Interviewer: The starting design is a 72-residue minibinder against a DUF1735 domain-containing protein from Flavobacterium.

Target: MKKGIYFLLFLIGLTSCSQDVTFNNNAAFQGVKDNVFWKASDAVAKIGTGSSLNIEAVTVNEKLTLTMPLPAKLVSQRDKSTYITYDLGASEAKKAIYVNTLNAVVLTYQTGFGIGDGQIVVTDYDGATISGTFRFNAKNTDATSEEAPILNLQSGVFYKVPIMP

Starting design: QEELSEEEFIEEIMRYLLYELPQQASDPEEFRSLADRFLDRAIERYHDRLSPDFIADLFRREDELVEEFERQ

A model of the two together, with the target as the first chain:
């Protein structure tokens, strides 16, 4: 038996025992939220006023929005020199907002002008779908909250997220 | 747990997707669904050892394999 087959059999066993949401259109939106793997069940991008782009990703209780100026079209072909980088924490035009609603309690973390830090990087955009990476530290909008003051999102990936017409 | 490098991990993932999974799927939509679920679990299990660029590359390679399955 090949050494790698135990690795794959373990992974297959995990998938056969679960009824999780799957992506049927190749779109993915995921990362590591406070050191725990996090994956959206659905993601779409919308072009807003002033040629802004809003990538919205949701789970049952959560919504994560990445906002940036609409990038020029690009196909990186893995050439990092063509990537478009948006720094977070320096403007309201480039930001991340995370909202969790549980038991009628709304918990909001965001970046903004002088608030938080991070990056959104666009690697591919063809007008129909958008792909890239992200990471950020967002601050709790409620200074009196008993919840953590910072939300950390690392290793973020969005892949072929559709642009809504 | 730490016995596979990123290159070895890609090799094992691609071997499964190329040689094992096609035998379980009857059409391209089923193949994509199975491949998506497999990659989701693999990435969830090993995310702390994988870079964002590498994860994006896994998705691109999945698309290539689905297209290959469609041509068969």
């Amino acid at each position: 038996m090949k050494k790698g087959i135990y690795f794959l059999l373990f992974l297959i066993g995990l998938t056969s025992c679960s009824q999780d949401v799957t992506f049927n259109n190749n779109a993915a939106f995921q990362g590591v939220k406070d050191n725990v793997f996090w994956k959206a069940s659905d993601a779409v991008a919308k072009i807003g006023t002033g040629s802004s782009l809003n990538i919205e990703a949701v789970t049952v209780n959560e919504k994560l929005t990445l906002t940036m100026p609409l990038p020029a079209k690009l196909v990186s072909q893995r050439d990092k020199s063509t990537y478009i980088t948006y720094d977070l924490g320096a403007s309201e035009a480039k930001k991340a907002i995370y909202v969790n609603t549980l038991n009628a309690v709304v918990l909001t973390y965001q970046t903004g002008f002088g608030i938080g830090d991070g990056q959104i990087v666009v690697t591919d955009y063809d007008g129909a779908t958008i792909s890239g990476t992200f990471r950020f530290n967002a601050k709790n909008t409620d200074a009196t909250s008993e919840e953590a003051p910072i939300l950390n999102l690392q290793s973020g990936v969005f892949y072929k997220v559709p642009i809504m017409p | 747990q730490e016995e596979l490098s990123e290159e070895e991990f890609i090799e094992e993932i691609m071997r499964y997707l190329l040689y094992e999974l096609p035998q379980q799927a009857s059409d391209p939509e089923e193949f994509r669904s199975l491949a998506d679920r497999f990659l989701d679990r693999a990435i969830e299990r090993y995310h702390d050892r994988l870079s964002p660029d590498f994860i994006a590359d896994l998705f691109r390679r999945e698309d290539e394999l689905v297209e290959e399955f469609e041509r068969q």

How does it sit?

Designer: Its first two helices cradle a hydrophobic target helix bearing F7, L8 and L11. Binder helix 2 also reaches target V32, F37 and K39, while helix 3 lies across strands carrying V157 and Y159, with target R78, K80 and K160 around the edge. All structures here are computed, so every effect on binding is a prediction rather than a measurement.

Interviewer: Rate E12L: helps, hurts, or neutral?

Designer: It hurts badly in the prediction. Binder E12, in helix 1, rests against target G4, and with leucine there the mutant has no reliable pose. A greasy side chain might seem suited to that target helix, but the contacts don't reveal what goes wrong. The start remains the working design.

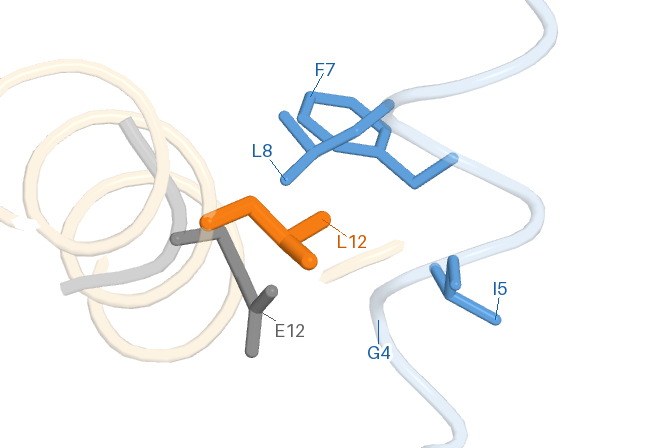
E12L laid onto the earlier pose near target G4, F7 and L8, with the old side chain gray, the new one orange and target residues blue. These views use one predicted model apiece and draw its polar contacts as dashes; some don't hold up in repeat predictions, and the text doesn't count them.

Interviewer: Does E2P+P52A bring about stronger binding than the working design?

Designer: Yes, stronger binding is predicted. Binder position 2, in the opening loop, goes from no lasting contact to grazing target Y6. In helix 3, alanine sits against target T133 and S155, as proline did. Elsewhere, binder R41 gains packing on target L14, and binder R15 loses an unfavorable approach to target K2, though a hydrogen bond to target N26 and some packing on L8 also go. Neither swap can be credited alone, and both enter the working design.

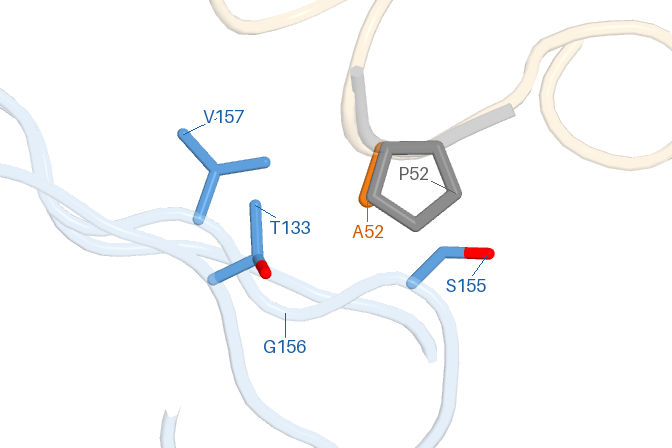
P52A beside target T133, S155 and V157.

Interviewer: If we make S33R, do we lose affinity?

Designer: No, predicted affinity holds about level. Binder S33, in helix 2, only brushes target T22, and the longer arginine finds no regular partner. With little to lose and nothing gained, serine stays.

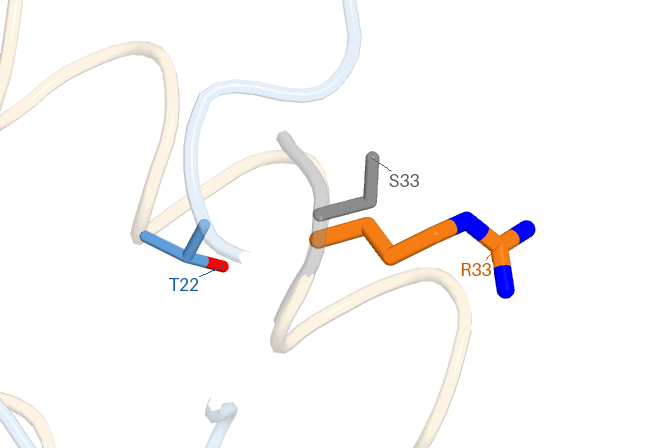
S33R near target T22.

Interviewer: How does R41Y fare against the working design?

Designer: About equally, in the model. Binder R41, in helix 2, lies against target L14 and forms a salt bridge with D20. Tyrosine gives those up and packs against target F10 instead. Aromatic packing may roughly repay the lost contacts, but we keep arginine.

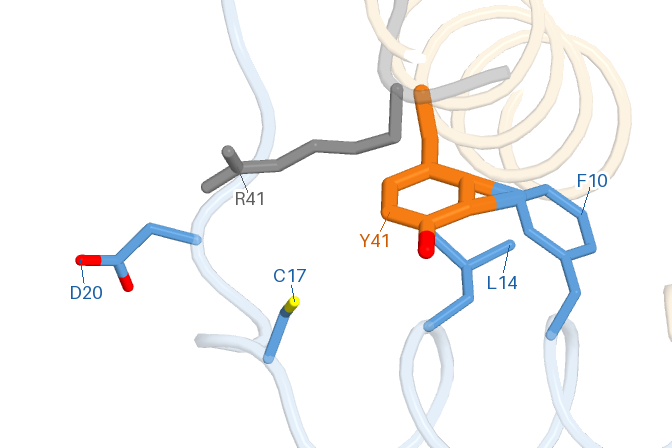
R41Y among target F10, L14 and D20.

Interviewer: Give me a call on L4K+D63M: keep, cut, or indifferent?

Designer: Cut; predicted binding worsens greatly, and no dependable pose emerges. Binder L4, in the opening loop, had covered target F7. Binder D63, in helix 3, had packed against and hydrogen-bonded to target Y159 while pairing with K160. Lysine brings charge to a hydrophobic contact, and methionine cannot make a salt bridge, so either could be responsible.

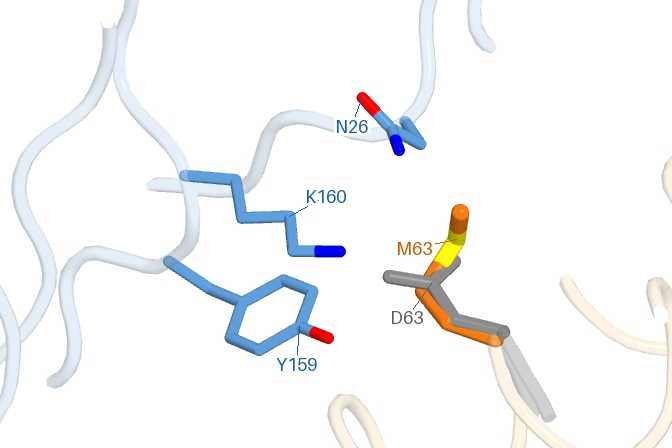
D63M laid onto the earlier pose, near target Y159 and K160.

Interviewer: Rate E12D+D53F: helps, hurts, or neutral?

Designer: It is predicted to hurt severely, again leaving no trustworthy pose. Aspartate keeps the charge of binder E12 but shortens a side chain that lay against target G4 and F7. Phenylalanine removes the acid in helix 3 that paired with target K80. Both mutants that alter position 12 do poorly, yet here the lost salt bridge could equally be the cause. We drop both swaps.

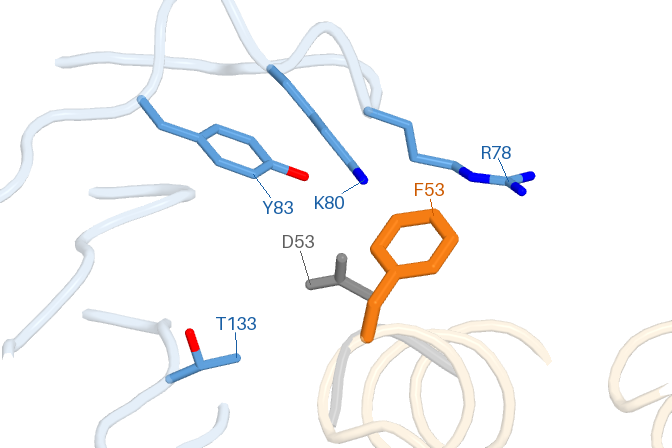
D53F laid onto the earlier pose, near target R78, K80 and Y83.

Interviewer: Does P2H+R37Y give stronger binding than the working design?

Designer: No, predicted binding weakens sharply, and the mutant cannot be placed with confidence. Binder P2 had just skimmed target Y6, while binder R37, in helix 2, had a salt bridge with target D20. Losing that bridge is a plausible cost, but histidine also frees a backbone that proline restrained, and the two effects aren't separated. Neither swap stays.

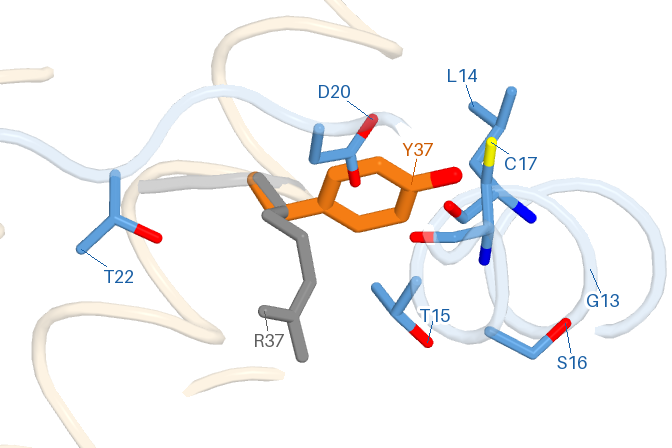
R37Y laid onto the earlier pose, near target T15, D20 and T22.

Interviewer: If we make A56L, do we lose affinity?

Designer: No, we are predicted to gain it. Alanine in binder helix 3 scarcely reaches target V157 and Y159. Leucine packs against both, and against T123 and G132 as well, apparently filling spare room over the strands. Two salt bridges also appear, from binder R60 to target D124 and from binder E64 to target R78. L56 joins the working design.

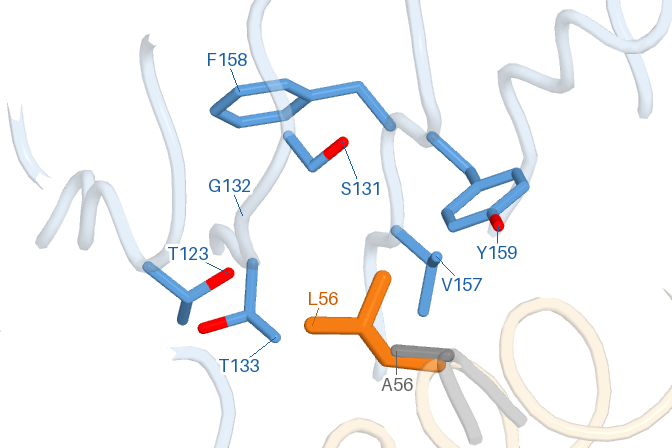
A56L among target T123, G132, V157 and Y159.

Interviewer: How does F31L fare by comparison?

Designer: It fares better in the prediction, although neither residue at this helix 2 position has a lasting contact with the target. The pose moves, and binder R37 bridges to target D20, while binder F9, E12 and Y16 lose packing against the target helix. Those contacts don't clearly explain the gain; the smaller side chain may change how the binder's own helices settle. We carry L31 forward.

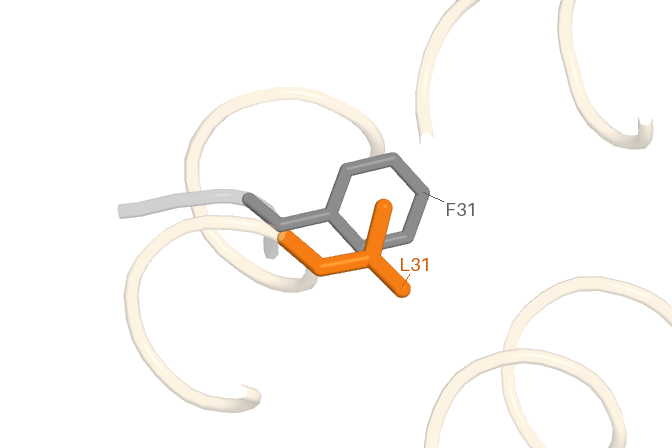
F31L, with no target residue close enough to draw.

Interviewer: Your call on E3P: keep, cut, or indifferent?

Designer: Indifferent; predicted binding is about flat. Binder position 3, in the opening loop, holds no steady contact as glutamate or proline. The pose shifts and binder R37 loses its bridge to target D20, which suggests that bridge is dispensable in this design. E3 stays.

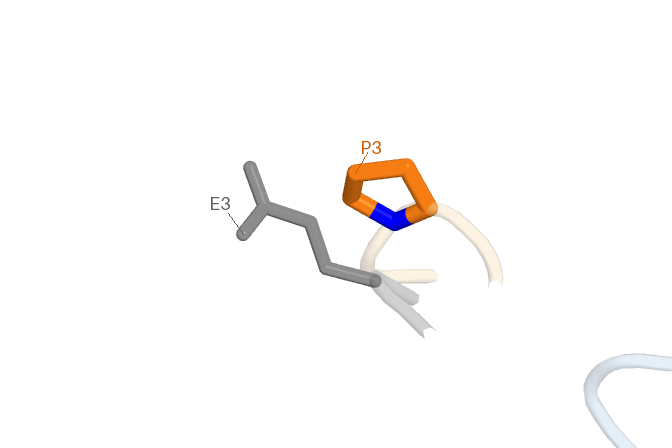
E3P, with no target residue within drawing range.

Interviewer: Rate R32Q+I55V+D57E: helps, hurts, or neutral?

Designer: It helps, according to the model. In binder helix 2, glutamine gives up a hydrogen bond that R32 can make to target N26. In helix 3, the smaller valine still sits on target V157, and glutamate keeps the salt bridge to target R78 while adding packing, probably through its extra reach. Binder F9 regains target F7 and binder Y16 packs on target L8 and I12, though binder L56 leaves target G132. All three swaps enter the working design and share the credit.

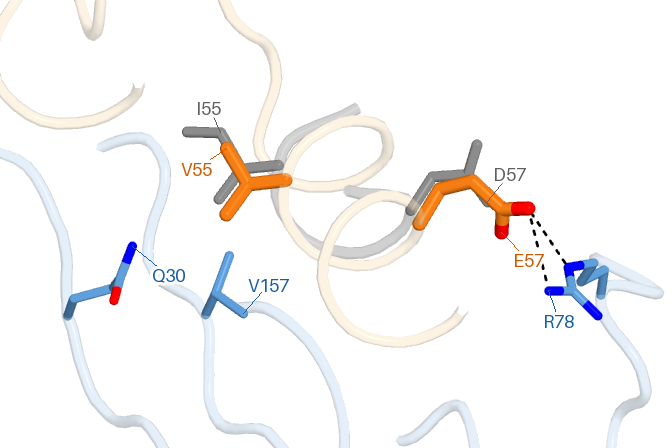
I55V+D57E near target V157 and R78.

Interviewer: Does L17I strengthen binding?

Designer: No, binding is expected to weaken. Neither side chain at this helix 1 position engages the target, yet over in helix 3, binder L56 loses target V157 and binder R60 loses its hydrogen bond to target T123. Isoleucine branches closer to the backbone and may disturb the binder's internal packing. We keep leucine.

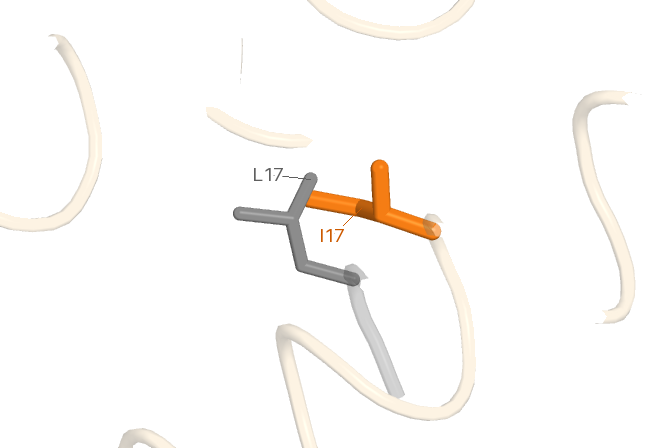
L17I, with no target residue near enough to show.

Interviewer: If we make I13S+E64D, do we lose affinity?

Designer: Yes, predicted affinity falls. Binder position 13, in helix 1, has no persistent target contact before or after, and the shorter acid in helix 3 still pairs with target R78. The contacts therefore leave the loss unexplained. Serine might weaken the binder's core, or aspartate might suit the helix less well. Both are set aside.

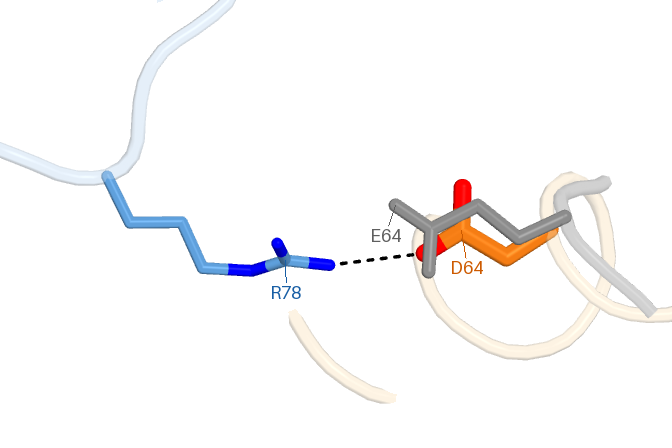
E64D beside target R78.

Interviewer: How does S33R fare on the present working design?

Designer: About equally once more, as modeled. Neither serine nor arginine holds on to the target. The pose shifts, and binder F9 and Y16 come away from target F7, L8 and I12 at no clear cost, so those helix 1 contacts seem negotiable. Serine remains.

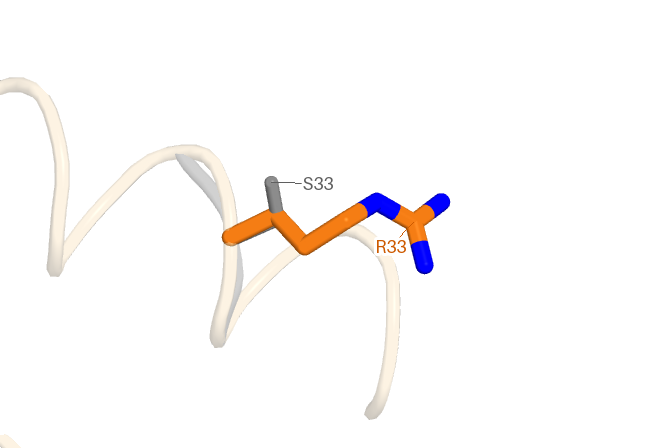
S33R with the old binder laid onto the new pose and no target residue close enough to draw.

Interviewer: And F59R: keep, cut, or indifferent?

Designer: Cut; predicted binding becomes far worse. Binder F59, in helix 3, spans target A28, Q30, V157 and Y159. Arginine still touches A28 and Y159 and hydrogen-bonds to Q30, but it loses V157 and brings positive charge near target K39. Binder L56 recovers target G132, yet the added contacts apparently cannot offset a missing ring and likely repulsion.

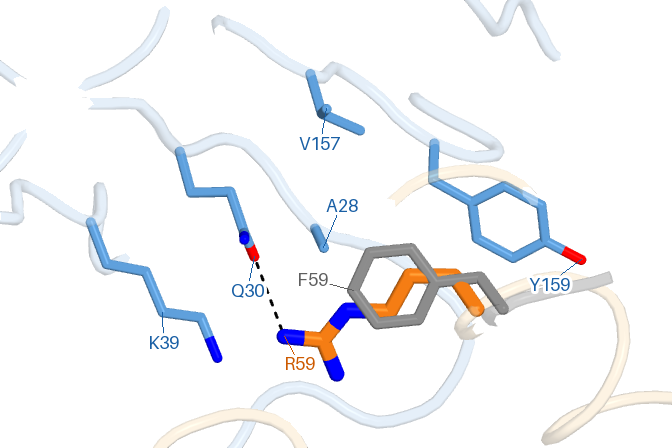
F59R among target A28, Q30, K39, V157 and Y159.

Interviewer: Rate F59L: helps, hurts, or neutral?

Designer: It hurts in the prediction, though less than arginine. Leucine retains only target Y159 from the ring's partners. New packing of binder I13 on target F7 and binder L56 on target G132 doesn't make up the difference. Together, the two mutants suggest that this site wants a broad hydrophobic face, with positive charge an extra penalty. F59 stays.

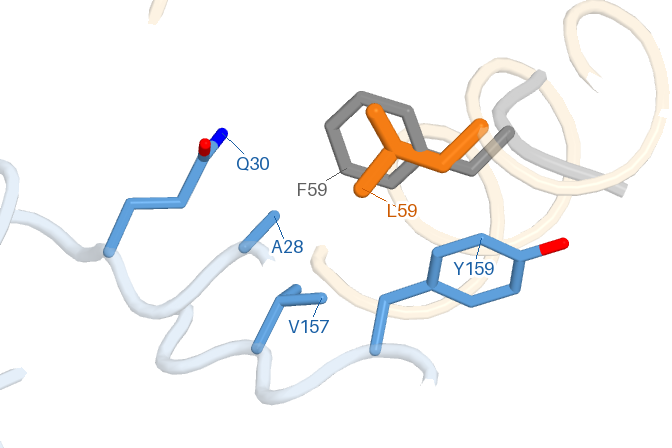
F59L near target A28, Q30, V157 and Y159.

Interviewer: Does D36N bring about stronger binding?

Designer: No; predicted binding roughly matches the working design. Binder D36, in helix 2, has no regular partner, whereas asparagine hydrogen-bonds to target N25. Such a bond may do little more than replace one with water. We retain aspartate.

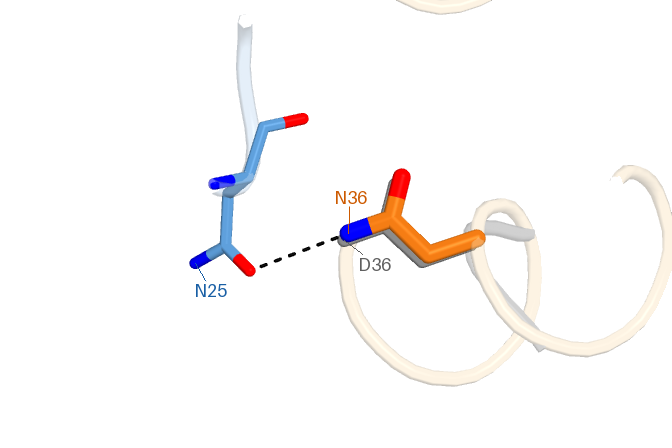
D36N beside target N25.

Interviewer: Which design comes out best overall?

Designer: The one carrying E2P+F31L+R32Q+P52A+I55V+A56L+D57E. It is predicted to bind far better than the start, with a confidently modeled interface.

Final design: QPELSEEEFIEEIMRYLLYELPQQASDPEELQSLADRFLDRAIERYHDRLSADFVLELFRREDELVEEFERQ

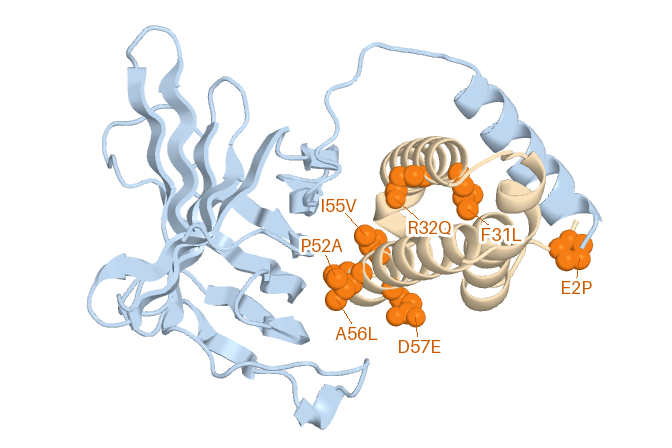
The final complex, with the target pale blue, the binder pale orange and side chains that differ from the start as orange spheres.

Interviewer: So what does this target want from a binder?

Designer: The predictions favor hydrophobic coverage of its strands, most clearly binder L56 over target T123, V157 and Y159, and the broad ring of binder F59 over target A28, Q30, V157 and Y159. Binder A52 and V55 sit alongside, though neither is tested alone. In the final model, binder I43, E44 and H47 cover target F37, while the aromatic F9, Y16, F38 and Y46 hold the target helix.

Around the edge, the favored design matches charges: binder D40 with target K39, D53 with K80, E57 and E64 with R78, D63 with K160, and R60 with D124. Their individual worth remains uncertain. Away from the interface, the predictions prefer leucine at binder positions 17 and 31, perhaps for internal fit, while the swaps at 3, 33, 36 and 41 make little difference.

They argue against a smaller or positively charged side chain at binder position 59 and against leucine at 12. They also suggest caution with L4, R37, D53 and D63, although those are only changed in pairs.